The binder covers a long stretch of a plasmid stabilization system protein from an unclassified Pelotomaculum. This surface runs from an exposed strand edge across a pair of helices, where hydrophobic side chains lie among charged ones.

Target sequence: MGQKKYEVIISDAALNMLDSHIDFLARVNVNAARRTMDEILDNIESLQFNPERFPSYENRFLTDSHYRKMLSAKRYFIIYEISGNNVFVDYIVDCRQDYDWLIIS

Starting design, a 94-residue minibinder: HRSEDYIVLTPEATLFLRLLKSHIAANRAAEQGEGSPEEEYERLLAELRAEAEEVKDDPEEYRKYMEVIEKVEEAVKEGKIRELLEELRRELQR

Computed backbone of the complex, before any changes:
């Protein structure tokens, strides 16, 4: 039997965050922005398989969330949930920001 | 809270994201005066053409690639990449 393949779904919020992160980085270094976006997209796509391999993410303001986080490009967390055959990529945050608060806003 | 709007990560969604990447790079290249904005889109087009060649024996997949390549080429020529991005995003979210 092959491994289970999940359907990866990207929220509008995550797309907007990605756009903002890459645009900000491109203002400093376009080549770095291209590589970073490629790495983030590859990491998101990889969640089609074995999405449970990354640790749970505990948000200090949320007591009942089932988020997981994957470090991508050394600087970003891809925040996602597994539900049935789906992986929902809900946020893409800078690991140095107060993303616990950002996510509940 | 999870956003109510989602895009399924399909080949079409991946194209949108790759085009967005090229657009961001092209805008910054133009602003910085380094390179040509067109070169960023040509980078994407070269990738798409190489991928199309890999599926040349699958007529339906090949046709899909050629349709996309033609849309991007036309948008570059007419200076309408932003409009194409907006159109693609709307289609993916419907």
């Amino acid at each position: 039997m092959g491994q289970k393949k999940y359907e990866v779904i990207i929220s509008d919020a995550a797309l907007n965050m990605l756009d903002s992160h890459i645009d900000f980085l491109a203002r400093v270094n376009v080549n770095a922005a291209r590589r970073t976006m490629d790495e983030i997209l590859d990491n998101i796509e990889s969640l089609q398989f074995n999405p449970e391999r990354f640790p749970s993410y505990e948000n200090r303001f949320l007591t009942d969330s089932h988020y997981r986080k994957m470090l991508s490009a050394k600087r970003y967390f891809i925040i996602y949930e597994i539900s049935g055959n789906n992986v929902f990529v809900d946020y893409i945050v800078d690991c140095r920001q107060d993303y616990d608060w950002l996510i509940i806003s | 809270h999870r956003s109510e709007d989602y895009i399924v990560l399909t080949p079409e969604a991946t194209l949108f994201l790759r085009l967005l990447k090229s657009h961001i790079a092209a805008n910054r290249a133009a602003e910085q005066g380094e390179g040509s904005p067109e070169e960023e889109y040509e980078r994407l087009l070269a990738e798409l053409r190489a991928e199309a060649e890999e599926v040349k024996d699958d007529p339906e997949e090949y046709r899909k690639y050629m349709e996309v390549i033609e849309k991007v080429e036309e948008a570059v020529k007419e200076g309408k990449i932003r409009e194409l991005l907006e159109e693609l995003r709307r289609e993916l979210q419907r």

All structures and binding effects here are model predictions, and experiments might show something different. Each variant is built on the best design so far, the incumbent, and compared with it. Edits always refer to the binder.

## Variant 1: strand and first helix

In p.Tyr6Gln + p.Gln32Lys, the binder gives up a strand tyrosine that rests on target Ile9, Ile10 and Ser11, and a glutamine that grazes target Ala26 and Arg27. The pair is predicted to be strongly deleterious. No reliable pose emerges. Losing the aromatic cover over the target's strand may matter, but the edits cannot be separated.

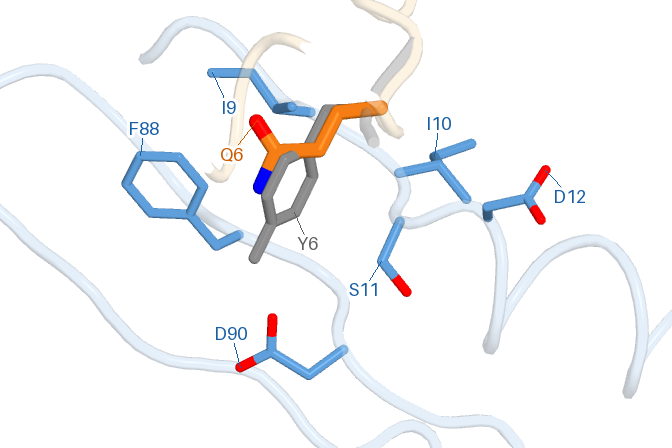
The p.Tyr6Gln site, with the old side chain gray, the new one orange and target residues, including Ile9, Ile10 and Ser11, blue. In every panel, a dashed line is a polar contact in that particular model; the description keeps to bonds found in a majority of the models.

## Variant 2: positions 2 and 24

The edits p.Arg2Leu + p.Ile24Phe replace an arginine that pairs with target Glu81 and lies against target Phe88, and an isoleucine touching target Ile22 and Asp23. This variant is predicted to bind far more weakly, and its placement is uncertain. A lost salt bridge or an oversized ring could be responsible.

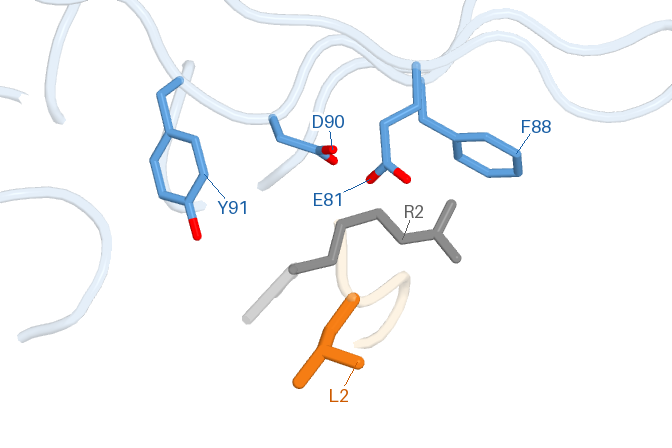
The p.Arg2Leu edit, overlaid on the earlier pose near target Glu81 and Phe88.

## Variant 3: neighbours in the first helix

Next comes p.Ala25Glu + p.Arg28Asn. Binder Ala25 brushes target Val30 and Arg34, while binder Arg28 forms a salt bridge with target Asp23 and leans on target Ala26, Arg27 and Val30. The edits are predicted to diminish binding sharply, leaving no dependable pose. Asparagine cannot keep the ionic pair, and glutamate may sit poorly beside a valine.

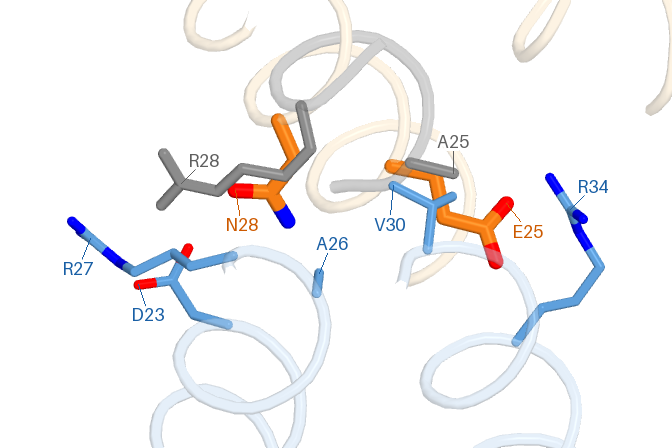
The p.Ala25Glu + p.Arg28Asn edits beside target Asp23, Ala26, Arg27, Val30 and Arg34.

## Variant 4: the amino terminus

The edit p.His1Met changes a residue that only skims target Tyr91. It is predicted to be neutral and is not kept. Methionine makes no lasting contact, suggesting that this position contributes little here.

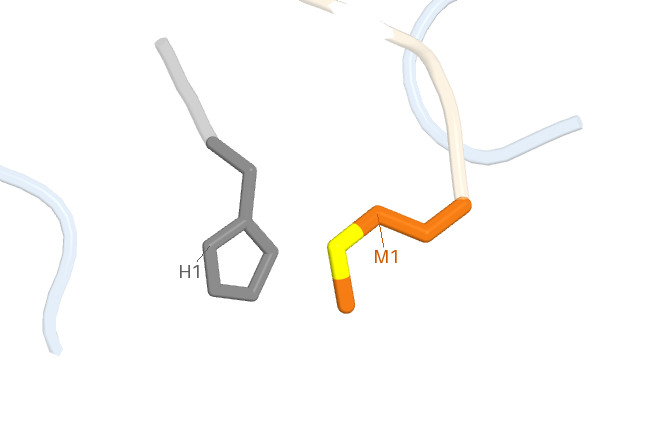
The p.His1Met site, with the old binder overlaid on the new pose and no target residue close enough to draw.

## Variant 5: three packing residues

In p.Tyr6Phe + p.Leu9Ile + p.Leu20Lys, binder Tyr6 again leaves its place over the target's strand. Binder Leu9 hydrogen-bonds to target Val8 through the backbone and nestles against target Val8, Ile44 and Glu45, and binder Leu20 touches target Asp19 and Met37. The trio is predicted to be highly deleterious, with no trustworthy complex. The new charge is one suspect, though the two subtler edits could also disturb the fit.

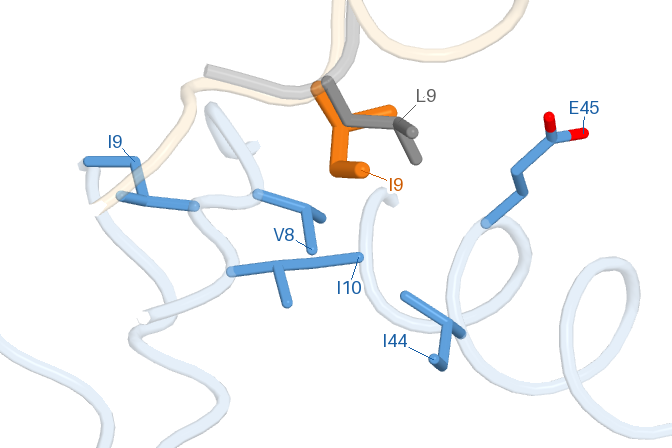
The p.Leu9Ile edit among target Val8, Ile44 and Glu45.

## Variant 6: arginine at position 9

Alone, p.Leu9Arg alters the binder leucine lodged by target Val8 and Ile44. The variant is predicted to bind much more weakly and cannot be placed with confidence. Although target Glu45 is near, a long charged chain probably suits this partly hydrophobic site poorly.

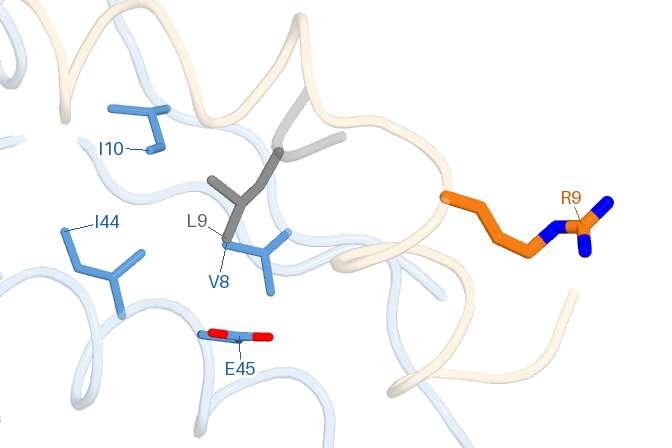
The p.Leu9Arg edit, overlaid on the earlier pose near target Val8, Ile44 and Glu45.

## Variant 7: two leucines

The pair p.Leu9Phe + p.Leu17Val enlarges that same binder leucine and shortens another, which contacts target Leu41. It is predicted to diminish binding greatly, and the pose is unresolved. Both replacements are hydrophobic, so shape seems to matter as well as polarity at one or both sites.

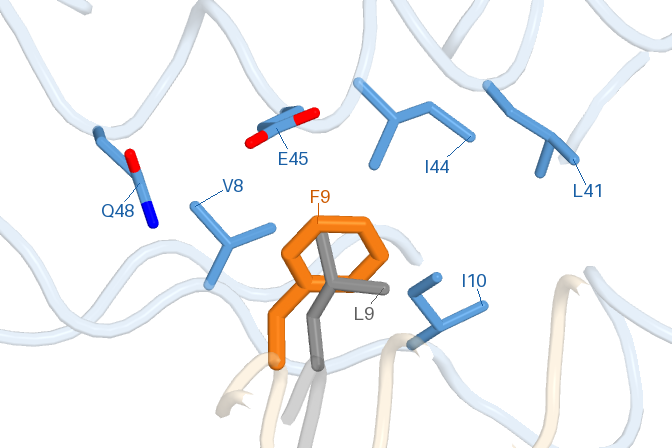
The p.Leu9Phe edit near target Val8, Leu41, Ile44 and Glu45.

## Variant 8: lysine at position 28

With p.Arg28Lys, the binder's partner for target Asp23 changes shape but stays positive. The edit is predicted to be strongly deleterious, and no convincing pose remains. Charge alone appears insufficient: arginine's flat, multi-donor head may bond and pack in ways that lysine's amine cannot.

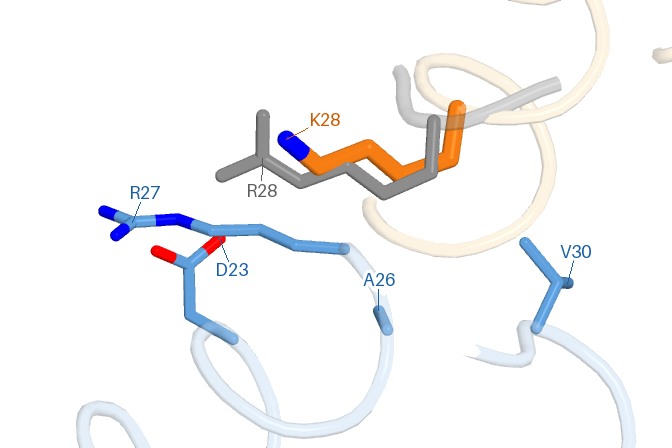
The p.Arg28Lys edit beside target Asp23, Ala26, Arg27 and Val30.

## Variant 9: aspartate at position 28

The edit p.Arg28Asp reverses the binder charge lying between target Asp23 and Arg27. This design is predicted to bind far more weakly, again without a reliable placement. Repulsion from target Asp23 and lost packing plausibly outweigh any attraction to target Arg27.

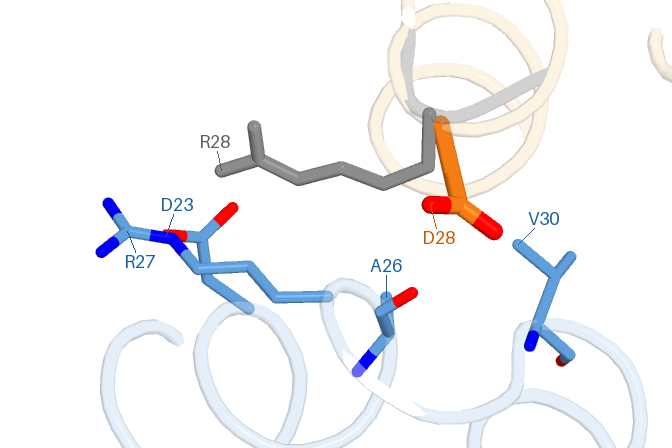
The p.Arg28Asp edit, overlaid on the earlier pose near target Asp23 and Arg27.

## Variant 10: tyrosine at position 21

In p.Lys21Tyr, a ring replaces a lysine that lies along target Arg34, Met37 and Asp38 and forms a salt bridge with the last. The edit is predicted to diminish binding. Tyrosine touches target Ile22 and Met37, but the salt bridge goes. Binder Leu20 also loses target Met37, and binder Arg28 loses target Val30. The ring's packing apparently does not repay these losses.

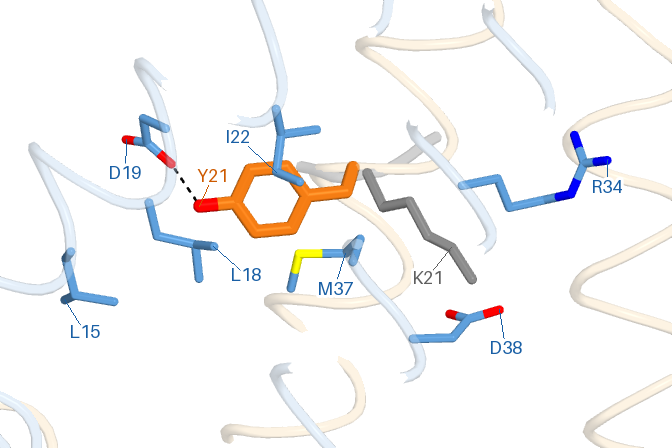
The p.Lys21Tyr edit among target Ile22, Arg34, Met37 and Asp38.

## Variant 11: arginine at position 25

The edit p.Ala25Arg lengthens a side chain that only just reaches target Val30 and Arg34. It is predicted to be severely deleterious, with no credible pose. A positive charge so near target Arg34 is a likely cause.

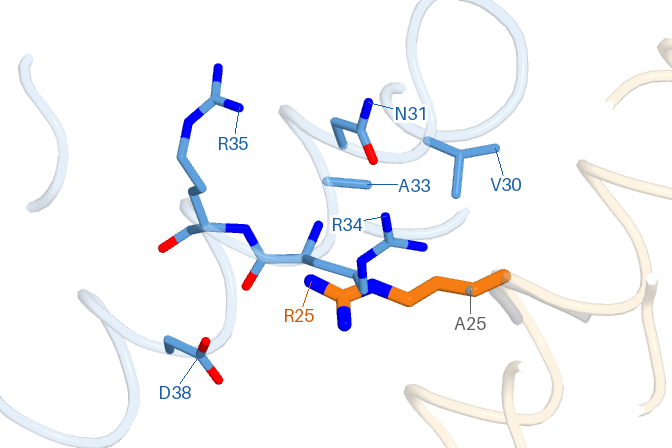
The p.Ala25Arg edit, overlaid on the earlier pose near target Val30, Ala33 and Arg34.

## Variant 12: arginine at position 27

The edit p.Asn27Arg lengthens a helix residue that has no consistent target contact. It is predicted to boost binding, and the variant becomes the incumbent. The binder's new Arg27 forms a salt bridge with target Asp23, while binder Arg28 slips off target Val30. A second positive partner for this acidic patch seems worth the lost contact.

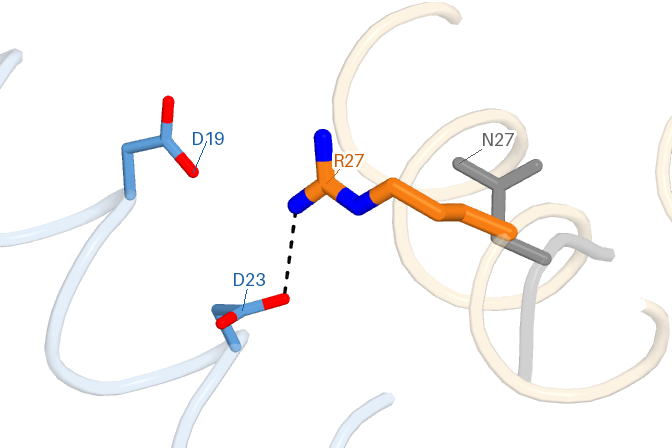
The p.Asn27Arg edit beside target Asp19 and Asp23.

## Variant 13: positions 7 and 17

In p.Ile7Val + p.Leu17Glu, the binder changes an isoleucine that pairs backbones with target Ile10 and touches target Leu15, plus the leucine against target Leu41. The variant is predicted to bind much more weakly, and its docking is uncertain. Burying a carboxylate could be costly, though the shorter valine may contribute.

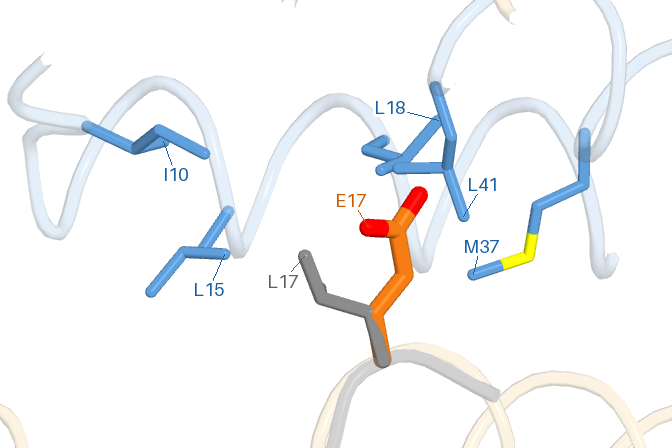
The p.Leu17Glu edit, overlaid on the earlier pose near target Leu18, Met37 and Leu41.

## Variant 14: first and fourth helices

The pair p.Ile24Leu + p.Arg89Leu replaces an isoleucine resting on target Asp19, Ile22 and Asp23, and an arginine with several roles. That arginine forms a salt bridge with target Asp12, hydrogen-bonds to target Asn16 and touches target Leu15. The combination is predicted to be very deleterious, with no dependable pose. Leucine can make neither polar bond, but the altered branching at binder position 24 may share the blame.

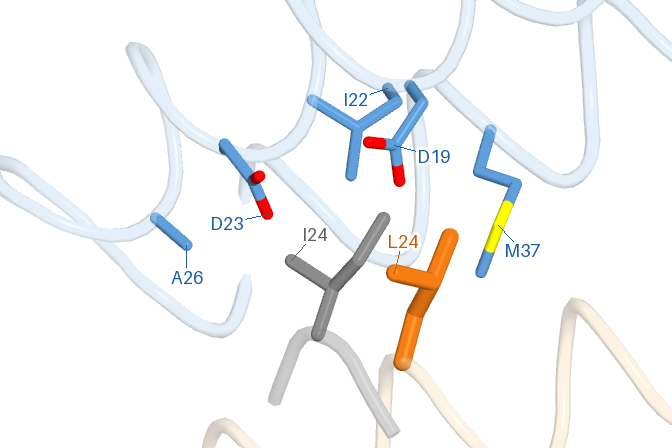
The p.Ile24Leu edit near target Asp19, Ile22 and Asp23.

## Variant 15: three charged residues

Here the edits are p.Arg2Thr + p.Asp5Leu + p.Arg28Met. In the incumbent, binder Arg2 grazes target Asp90, and binder Asp5 touches target Asp12 and bonds to its backbone. Binder Arg28 pairs with target Asp23 and lies on target Ala26 and Arg27.

Together the edits are predicted to diminish binding greatly. Threonine skims target Tyr91, leucine keeps only the backbone bond, and methionine adds packing on target Val30 but loses the salt bridge. Binder His1 and Glu31 gain bonds to target Glu81 and Arg27, respectively. The missing link to target Asp23 may count, but these mixed changes do not clearly explain so large a drop.

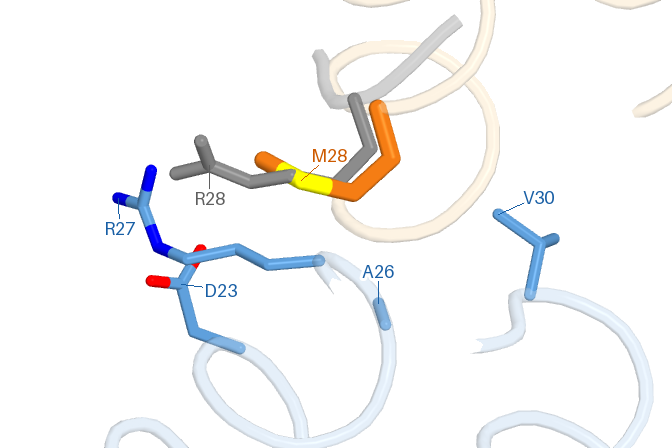
The p.Arg28Met edit beside target Asp23, Ala26, Arg27 and Val30.

## Variant 16: tyrosine at position 7

The single edit p.Ile7Tyr alters the strand residue that bonds to target Ile10 and touches target Leu15. The result is predicted to bind far more weakly, and no reliable complex forms in the model. This spot probably needs isoleucine's particular shape, and a bulky ring could disrupt the strand pairing.

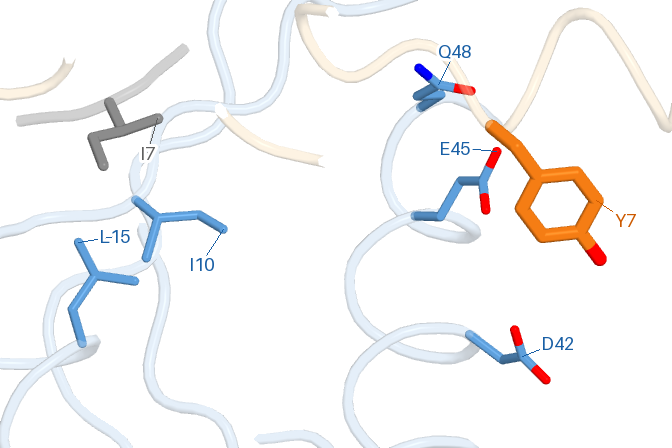
The p.Ile7Tyr edit, overlaid on the earlier pose near target Ile10 and Leu15.

## Variant 17: positions 3 and 25

In p.Ser3Gly + p.Ala25Met, both old residues make only glancing contacts, the serine with target Asp12 and the alanine with target Val30 and Arg34. The pair is predicted to be strongly beneficial and joins p.Asn27Arg in the new incumbent.

Glycine has no steady partner, whereas methionine settles onto target Val30, Ala33 and Arg34. Binder Arg28 regains target Val30, and binder Lys21 leaves target Arg34. Target Arg27 now pairs with binder Glu31, and its like-charge neighbour is binder Arg27 instead of Arg28. An uncharged, flexible chain plausibly fills space that did not suit arginine, although glycine's share is unknown.

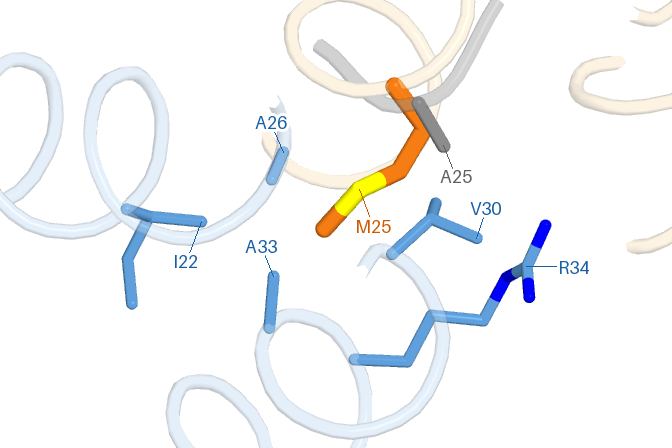
The p.Ala25Met edit among target Val30, Ala33 and Arg34.

## Variant 18: strand and carboxyl terminus

The edits p.Ile7Lys + p.Arg94Met replace the isoleucine beside target Ile10 and Leu15, and a terminal arginine that forms a salt bridge with target Glu7. They are predicted to diminish binding steeply, leaving the pose in doubt. Lysine may be a poor match for the hydrophobic contact, and methionine cannot keep the ionic one.

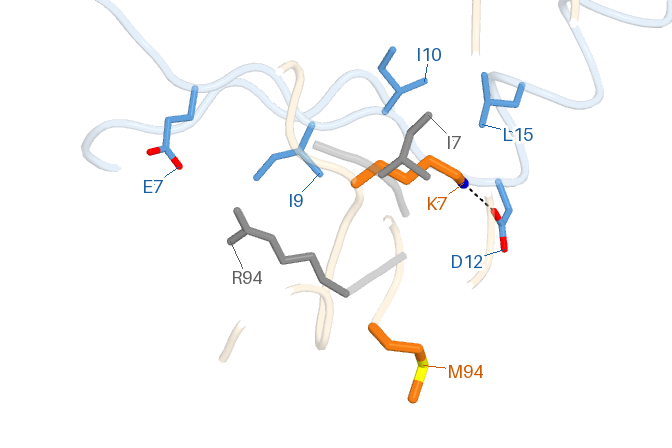
The p.Ile7Lys + p.Arg94Met edits near target Glu7, Ile10 and Leu15.

## Variant 19: loop and first helix

In p.Asp5Pro + p.Leu20Met + p.Arg28His, the old aspartate bonds to the backbone of target Asp12, the leucine touches target Met37, and the arginine rests on target Ala26, Arg27 and Val30. This variant is predicted to bind more tightly and becomes the incumbent.

Proline keeps the backbone bond and adds packing on target Asp12, while methionine reaches target Leu18. Histidine hydrogen-bonds to target Asp23 and stays against target Ala26 and Arg27. Binder Arg2 gains salt bridges with target Glu81 and Asp90, and binder Gln32 bonds to the backbone of target Ala26. Target Arg27 loses both its salt bridge with binder Glu31 and its like-charge contact with binder Arg27.

Proline may steady the loop, and histidine may suffice now that binder Arg27 also pairs with target Asp23. No edit can be credited alone.

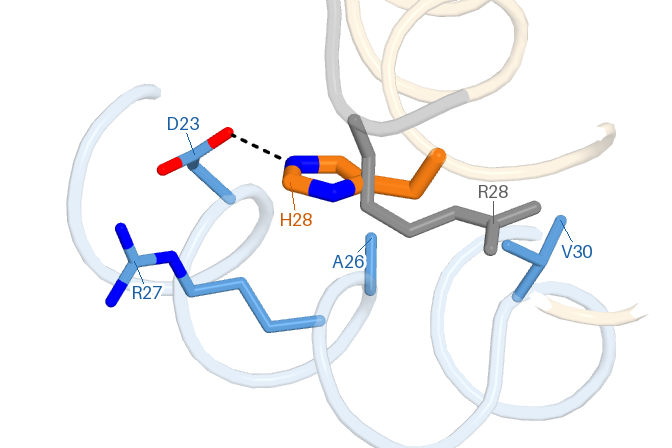
The p.Arg28His edit beside target Asp23, Ala26 and Arg27.

## What the predictions favor

The best design overall carries p.Ser3Gly + p.Asp5Pro + p.Leu20Met + p.Ala25Met + p.Asn27Arg + p.Arg28His. It has a confidently modelled interface and is predicted to bind far more tightly than the start.

Final design: HRGEPYIVLTPEATLFLRLMKSHIMARHAAEQGEGSPEEEYERLLAELRAEAEEVKDDPEEYRKYMEVIEKVEEAVKEGKIRELLEELRRELQR

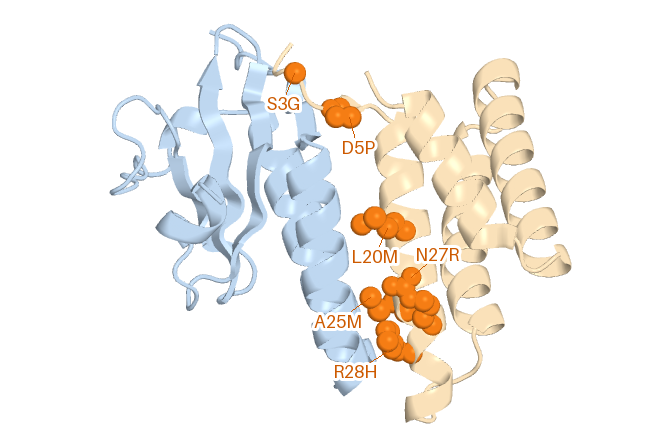
The final complex, with the target pale blue, the binder pale orange and side chains that differ from the start as orange spheres.

Along the target's strand, the predictions favor backbone pairing with its Val8, Ile10 and Asp12, supported by binder Tyr6, Ile7 and Leu9. No replacement among those three was kept, and tyrosine at 7 and arginine at 9 are each predicted to be very costly alone.

On the target's helices, they favor uncharged packing: binder Leu17 on target Leu41, binder Met20 on target Leu18, binder Ile24 on target Ile22, and binder Met25 on target Val30 and Ala33. Much of this evidence comes from combined edits.

The target's acidic residues call for positive partners: binder Arg27 for target Asp19 and Asp23, binder Lys21 for target Asp38, binder Arg89 for target Asp12, and binder Arg2 for target Glu81 and Asp90. Binder position 28 appears to need a flat side chain that can both pack and bond to target Asp23, either arginine or, in the final setting, histidine. The predictions argue against lysine or aspartate there, against an aromatic ring in place of binder Lys21, and against putting charges at the binder's hydrophobic contacts.